# Designing a minibinder for a DUF4468 domain-containing protein

The target is a DUF4468 domain-containing protein from the Chryseobacterium group.

Target sequence: MKKLLFGLFIFIFSVSFAQDKLSYSLIVKVDSLTKKEVLFDRVSNRMASLYGSNFKYEKDVIISDRNQGIIKLKFSKPYHKGDAFSNVAGDIFFTMTFLFKDGKSKIDLSDFEHVGNASMGVILNTEDYPYSNYKMFKGTMNKNWKNLRAYLDESKDSLLDLGESIVKKPGEAENNNW

Starting binder: EPPLSEEEMEREAEEIEAIIDRSEEDGGADIPPRRRHVRELLERLLRGAPPDPELEQVLRFAAAMVLDD

Folding the sequences together gives this model.
Amino acid sequence: MKKLLFGLFIFIFSVSFAQDKLSYSLIVKVDSLTKKEVLFDRVSNRMASLYGSNFKYEKDVIISDRNQGIIKLKFSKPYHKGDAFSNVAGDIFFTMTFLFKDGKSKIDLSDFEHVGNASMGVILNTEDYPYSNYKMFKGTMNKNWKNLRAYLDESKDSLLDLGESIVKKPGEAENNNW
Amino acid sequence: EPPLSEEEMEREAEEIEAIIDRSEEDGGADIPPRRRHVRELLERLLRGAPPDPELEQVLRFAAAMVLDD
Repeated sequence: MKKLLFGLFIFIFSVSFAQDKLSYSLIVKVDSLTKKEVLFDRVSNRMASLYGSNFKYEKDVIISDRNQGIIKLKFSKPYHKGDAFSNVAGDIFFTMTFLFKDGKSKIDLSDFEHVGNASMGVILNTEDYPYSNYKMFKGTMNKNWKNLRAYLDESKDSLLDLGESIVKKPGEAENNNW
Repeated sequence: EPPLSEEEMEREAEEIEAIIDRSEEDGGADIPPRRRHVRELLERLLRGAPPDPELEQVLRFAAAMVLDD
């Protein structure tokens, strides 16, 4: 009895953990002769521009490893909600990860989390709010979750385009044909 | 005061959600009295809920989500 119940509980729990976190990605292709170290250097020299005047290396750079060809950056973005009964204003935190190979870079947006007066938590790739088992307030929770998901779905392309632009633009020193 | 039954709690939660939906449908008319009414209903739910930590967490989250504070 206990082993069957434990096995069923583990199976249900494992299915819940198998729900995918929200992520978006883009492959950026450049000239195949451009080495991954050059692409790394472009992003490393320009990544502060993604933050405007607020960049702080120790806070914002999670990983910077030229040999492995990876830069991982932490971002936050304000989240505003304008109606009288949706007090979910706050911040969305996420990571932007650059992977580099010769002639290309992969850009990932992942690890999305909403923190606010009413925190919606880690953002899973679900249509409905995933963190309540109660029937009560499910409609309100689902509505706010769907608005958050729609905001991110509408915002992702501009975020990826910013990452793409700093990968693609040659550095000034790269054009030193003397 | 005696605890609320599950049916009573569900009915009050449905009433709160109906108030929110009406506010969206009519463009936010009469928001201050509606918010006061929602607060009164949520406070009654919090007082009347049985001692269940998971339920209390849900009620506190709903309150934080729908109240302006």

All structures and outcomes here are computed predictions, and none has been tested experimentally.

## Binder loop and helices near target F85 and M136

Design 1. Binder D30 sits in a loop and has no steady contact with the target. If we introduce D30F, does predicted binding go down?

Result: Yes, it drops sharply, and the binder finds no reliable placement. The contacts do not explain why. The starting binder remains the incumbent, the best design so far and the base for the next edit.

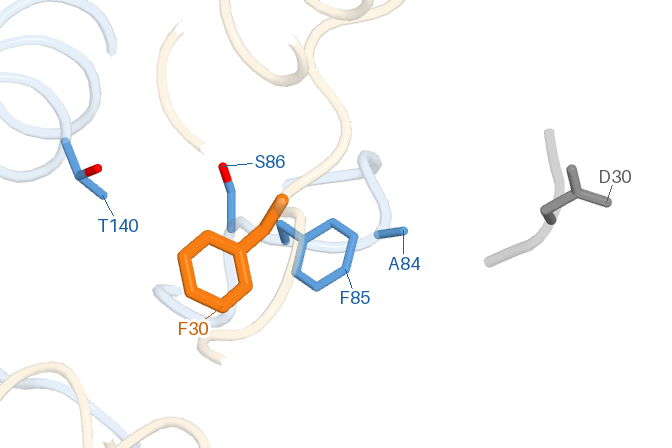
D30F overlaid on the incumbent's pose near target A84, F85, S86 and T140, with the old side chain gray, the new one orange and target residues blue. In every panel, a dashed line is a polar contact in that particular model; the text counts only contacts that most of the models share.

Design 2. Binder M65, in helix 3, rests on target T140 and forms a backbone-to-backbone hydrogen bond with target N87. If M65P were made, would you expect a stronger or weaker binder?

Result: Much weaker, as predicted. P65 lies against target F85, S86 and N87, but the hydrogen bond is gone. Proline lacks a backbone NH and tends to distort helices, which probably spoils this pairing.

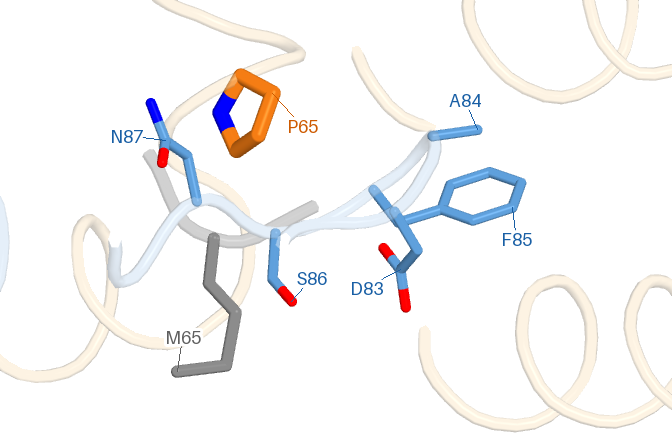
M65P by target F85, S86 and N87, with the old binder overlaid on the new pose.

Design 3. Binder A13, in helix 1, nestles against target M136 and F137. Is A13W positive, negative or null for predicted affinity?

Result: Negative, most likely. W13 reaches target T140 and hydrogen bonds to the backbone of target M136. However, binder I16 and E17 lose target F137, and E17 loses its bond to target G139. The bulky ring seems to displace its neighbours.

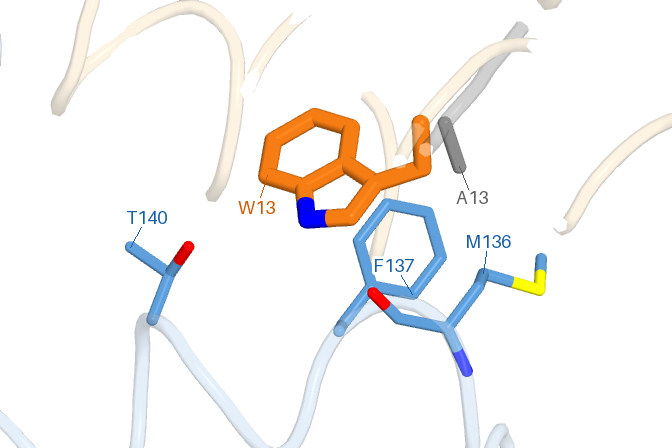
A13W beside target M136, F137 and T140.

Design 4. In binder helix 3, L55 touches target Y134 and M136, and A62 touches target F137. Does the L55H+A62Q variant hold the target more tightly?

Result: Seemingly not; its modelled grip loosens. H55 hydrogen bonds to target Y134 but leaves M136, and binder D52 loses its own bond to Y134. Q62 still meets target F137. Polar groups may suit this greasy patch poorly, though neither edit is tested alone.

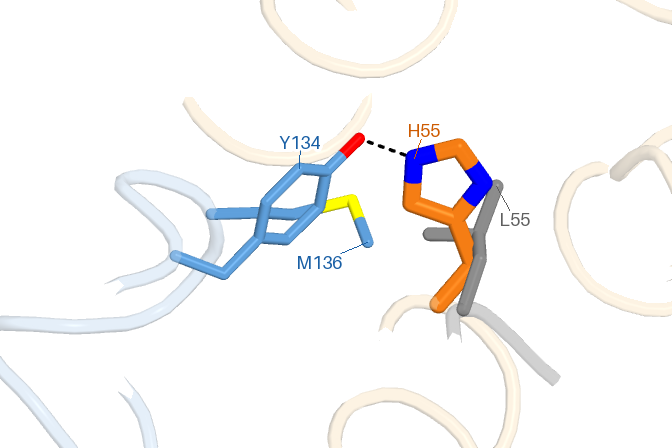
L55H beside target Y134 and M136.

Design 5. Binder I20, in helix 1, leans on target F85, while binder L55 covers target Y134 and M136. With I20T+L55M, is binding tightened or loosened?

Result: Greatly loosened, by the look of the prediction, with no dependable docking. Threonine offers the target's ring less nonpolar surface, and methionine is floppier than leucine. Either could contribute.

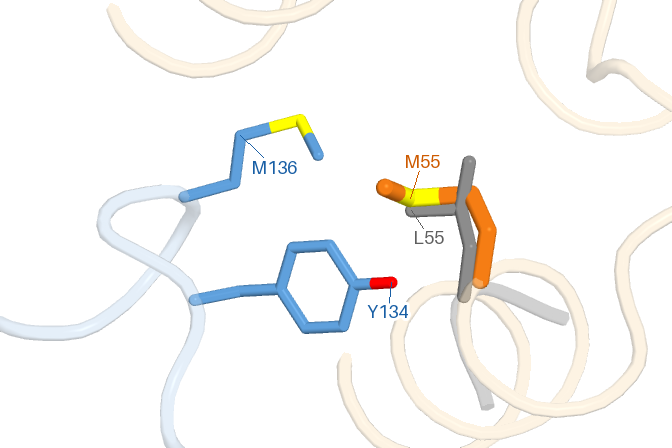
L55M overlaid on the incumbent's pose near target Y134 and M136.

## Around target K143, N87, Y134 and F137

Design 6. Binder E24, in helix 1, forms a salt bridge with target K143 and lies near the like-charged target D83. Binder M65 meets target T140 and N87. Would E24D+M65L outcompete the incumbent?

Result: Yes, the prediction suggests it would. D24 keeps the salt bridge and is still near target D83. L65 keeps the backbone bond to target N87 and trades T140 for S86, A118 and N144. Branched leucine may fit this spot better, but the credit cannot be divided. Both edits go forward in the new incumbent.

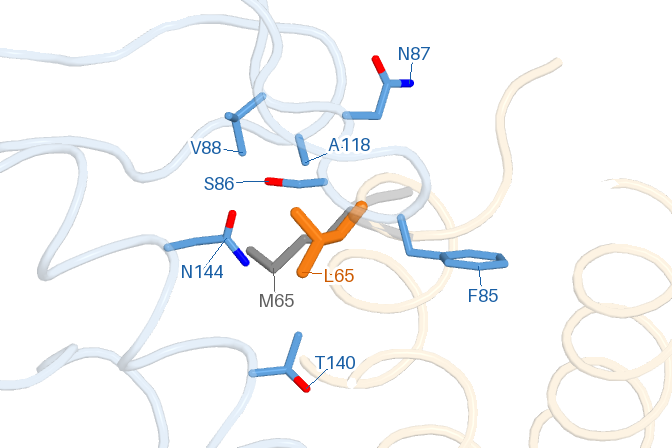
M65L among target S86, N87, A118, T140 and N144.

Design 7. Binder E6, in helix 1, makes no lasting target contact, and binder D24 pairs with target K143. If we introduce E6D+D24Y, does predicted binding go down?

Result: Yes, steeply, and no trustworthy complex emerges. Tyrosine cannot supply the salt bridge, a plausible cause, although aspartate at position 6 may also weaken the helix.

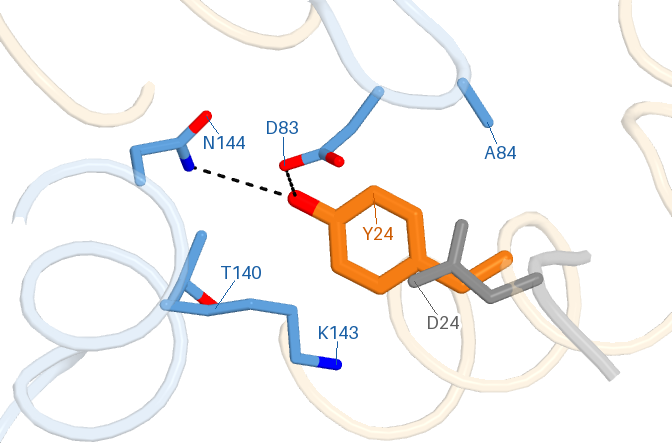
D24Y near target D83 and K143.

Design 8. Binder R34, in helix 2, rests on target F85, and binder loop residue D52 hydrogen bonds to target Y134. Would you expect R34K+D52L to bind more strongly or more weakly?

Result: Far more weakly, in the prediction. K34 still touches target F85, but L52 makes no stable contact. Farther off, binder F61 loses target Y129, and binder L65 loses target N144 and its bond to N87. Helix 3 may have shifted, but the responsible edit is unclear.

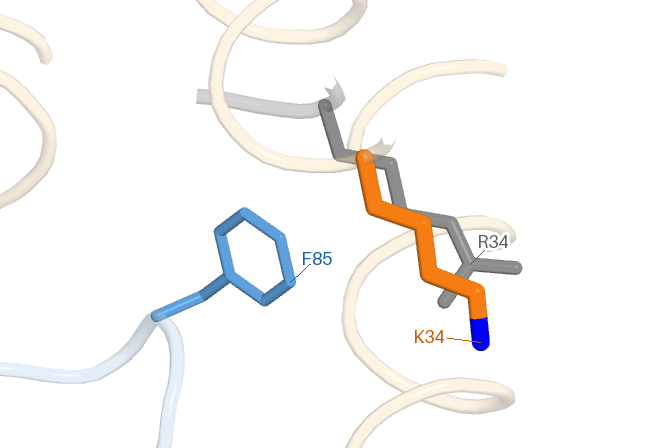
R34K beside target F85.

Design 9. Binder L42, in helix 2, and binder A62 both contact target F137. How would you rate L42M+A62L for predicted affinity: positive, negative or null?

Result: Most likely negative. L62 adds target M141, while M42 only grazes target F137. Both designs that enlarge position 62 fare worse, hinting at limited room, though each carries a second edit.

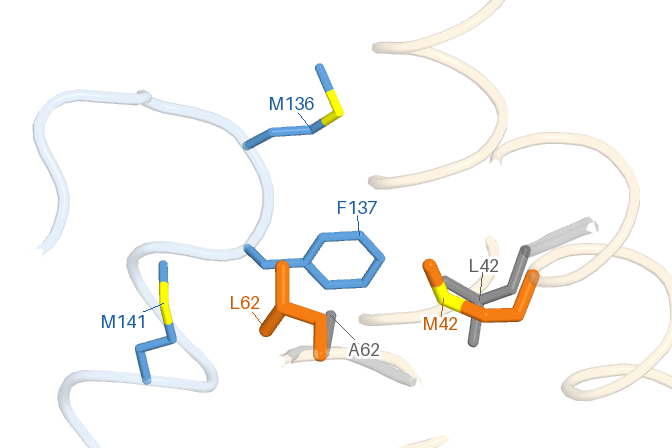
A62L and L42M around target M136, F137 and M141.

## Binder helix 1 and its target contacts

Design 10. Binder S23 sits against target F85. Does the S23M variant hold on more tightly?

Result: Seemingly not; its predicted grip is far looser, and its position on the target is uncertain. Methionine can suit an aromatic neighbour, but binder I20, I31, R35 and V38 already surround this ring in the starting design, so space may be short.

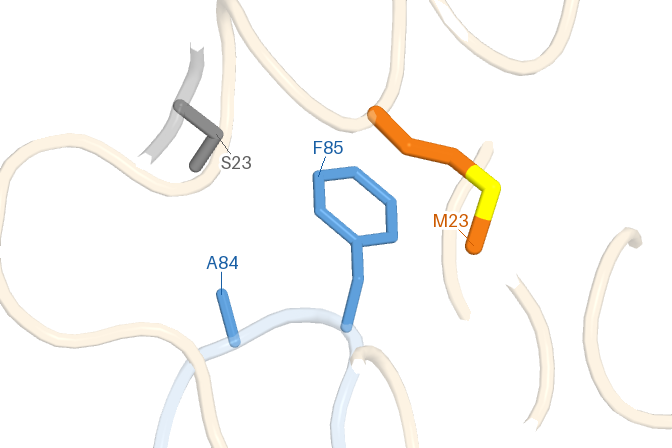
S23M overlaid on the incumbent's pose near target A84 and F85.

Design 11. Binder I16 touches target F137. Binder E17 touches target F137 and T140, hydrogen bonding to the T140 side chain and the G139 and T140 backbone. Does I16M+E17Y tighten or loosen binding?

Result: It looks much looser in the prediction, with no settled binding mode. Target G139 and T140 lie near the start of a helix, where exposed backbone NH groups welcome a carboxylate. Tyrosine probably cannot take that role, though I16M may also matter.

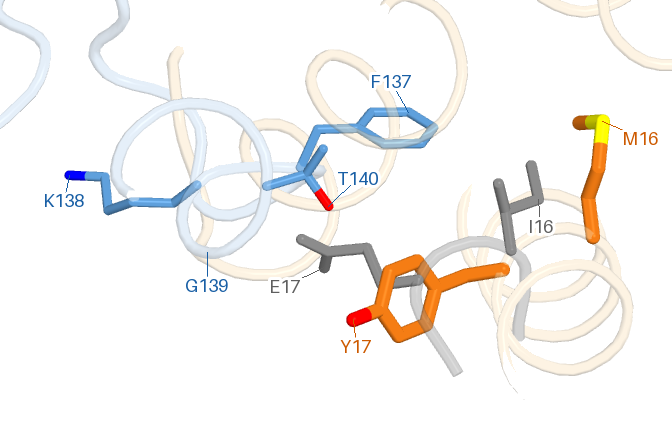
E17Y and I16M overlaid on the incumbent's pose near target F137, G139 and T140.

Design 12. Binder D24 forms the salt bridge to target K143, and binder L55 lies on target Y134 and M136. Would D24Q+L55W outcompete the incumbent?

Result: No, it is predicted to lose by a wide margin. Q24 only brushes target K143, and W55 hardly reaches target M136. Binder A13 and L45 also lose target F137. The missing charge and a poorly fitting ring are both plausible causes.

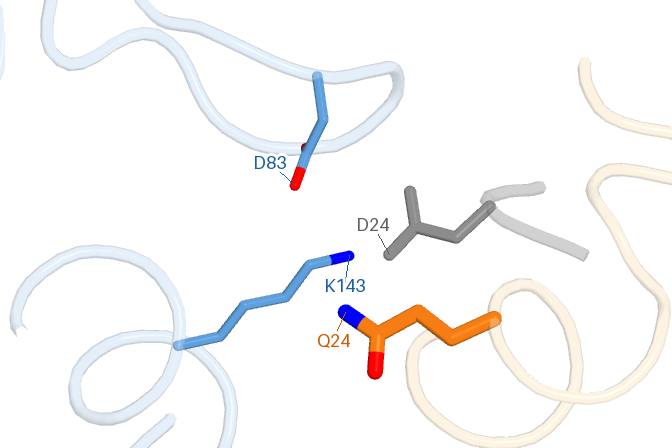
D24Q near target D83 and K143.

Design 13. Binder E10 lightly touches target K135 and M136, while binder E17 hydrogen bonds to target G139 and T140. If we introduce E10Y+E17T, does predicted binding go down?

Result: Yes, it falls a long way, leaving no credible docked arrangement. Threonine is short and uncharged, so it probably cannot reproduce glutamate's bonds. This agrees with design 11, but again a second edit clouds the cause.

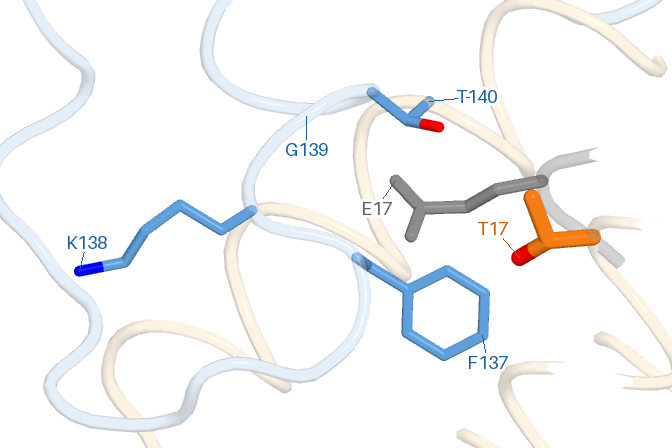
E17T overlaid on the incumbent's pose near target F137, G139 and T140.

## Binder helix 3 and the surface it faces

Design 14. Binder F61 fits against target A118, Y129 and M141. Would you expect F61Y to make a stronger or weaker binder?

Result: Weaker, according to the prediction. Y61 gains a hydrogen bond to target N144 but loses target Y129, and binder L65 no longer touches N144. The hydroxyl seems to cost more in packing than its bond returns.

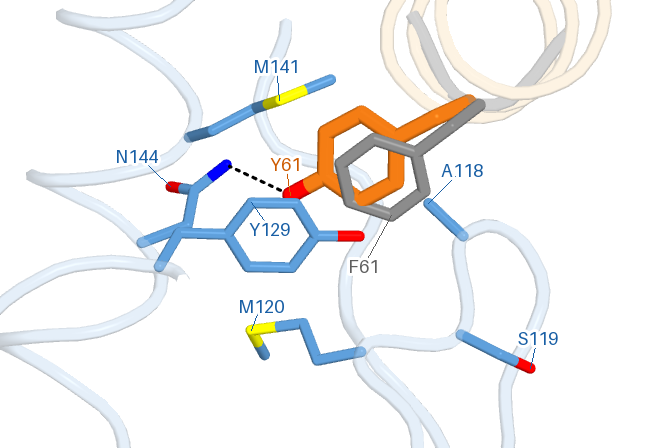
F61Y among target A118, Y129, M141 and N144.

Design 15. Binder E54 skims target N133 and Y134. Binder L65 contacts target S86, A118 and N144 and bonds to the N87 backbone. Is E54Q+L65E positive, negative or null for predicted affinity?

Result: Strongly negative, most likely. Q54 hydrogen bonds to target N133. E65 moves toward target A84 and F85, pairing its backbone with F85 instead of N87, though it still makes a hydrogen bond to N87. As with M65P, the altered backbone pairing may be costly, but E54Q could share the blame.

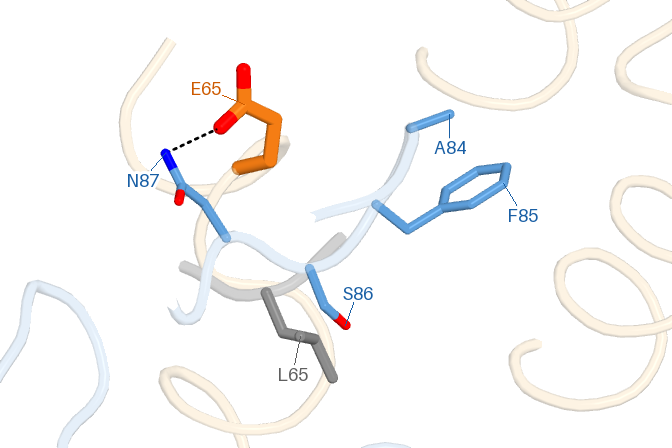
L65E by target A84, F85, S86 and N87, with the old binder overlaid on the new pose.

Design 16. Back in helix 1, binder A13 touches target M136 and F137. Does the A13P variant grip the target more tightly?

Result: Seemingly not; predicted binding is far weaker, and the binder cannot be placed with confidence. Proline probably kinks the helix that carries binder I16 and E17. Together with A13W, this suggests a need for a small, helix-friendly residue.

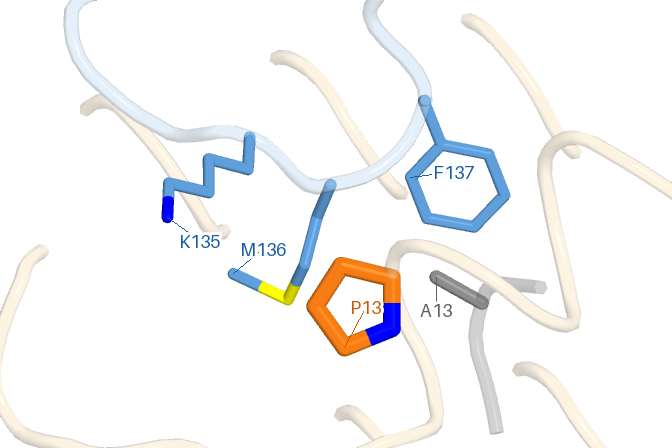
A13P overlaid on the incumbent's pose near target K135, M136 and F137.

Design 17. Binder A64, late in helix 3, touches target A118. With A64F, is binding tightened or loosened?

Result: Seemingly neither; predicted binding is about the same. F64 keeps target A118 and adds a bond from its backbone to target N87, while binder L65 loses target S86. This edge position appears to tolerate bulk without benefiting, and the edit is not kept.

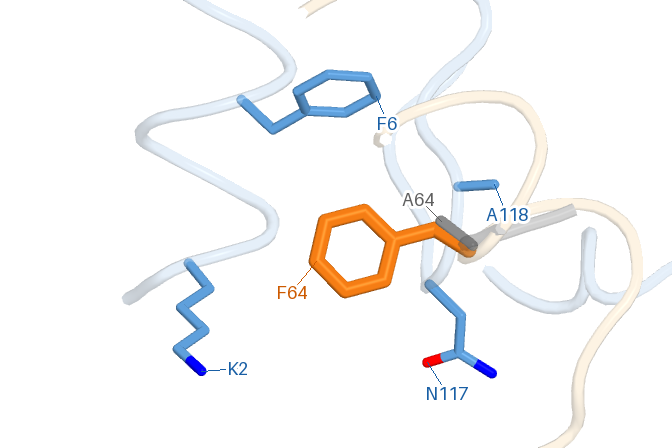
A64F near target K2, F6, N117 and A118, with the old binder overlaid on the new pose.

Design 18. Binder V58, in helix 3, contacts target Y134. Would V58F outcompete the incumbent?

Result: Yes, in the prediction it plausibly would. F58 spans target S132, Y134, M136, F137 and M141, probably filling a largely hydrophobic hollow that valine leaves open. Binder D52 loses its bond to target Y134, but the binder L55 backbone gains one, and binder L59 now meets target M136. The edit is kept.

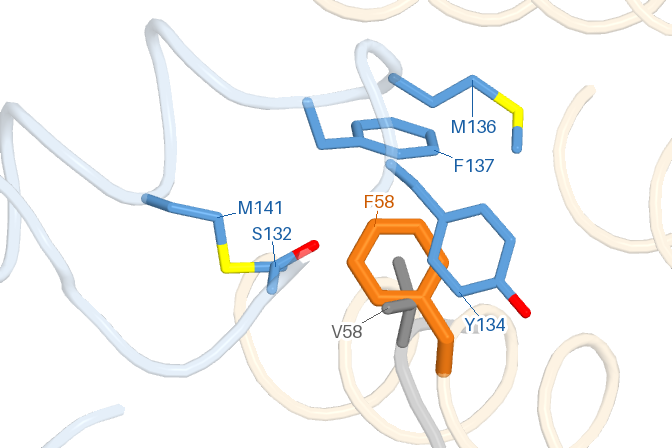
V58F among target S132, Y134, M136, F137 and M141.

## What this target wants

The best design overall carries E24D+V58F+M65L. It is predicted to bind far better than the start, with a confidently modelled interface.

Final binder: EPPLSEEEMEREAEEIEAIIDRSDEDGGADIPPRRRHVRELLERLLRGAPPDPELEQFLRFAAALVLDD

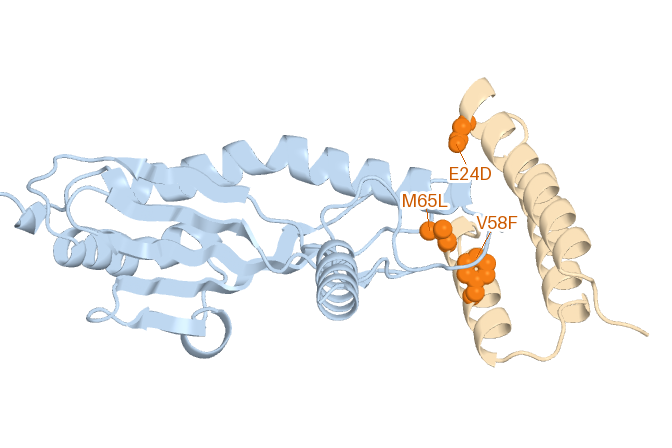
The whole final complex, with the target pale blue, the binder pale orange and the side chains that differ from the start as orange spheres.

The predictions favor close nonpolar packing around the target's exposed phenylalanines. Binder A13, I16, L42, L45 and A62 enclose target F137, while binder I20, S23, R35 and V38 surround target F85. Along binder helix 3, they favor phenylalanine at 58, the only gain traced to a single edit, and phenylalanine over tyrosine at 61. Leucine appears to suit 55, and also 65, where the backbone pairs with target N87.

They also favor acidic residues at binder position 17, for target G139 and T140, and at 24, for target K143. The evidence here is less direct, because these positions change only alongside other edits.

The predictions argue against proline at binder 13 or 65, bulk at 13, 23 and possibly 62, and phenylalanine at loop position 30. They also discourage trading a snug fit for an extra hydrogen bond. A larger side chain looks useful where the target has a hollow to fill, as opposite binder position 58.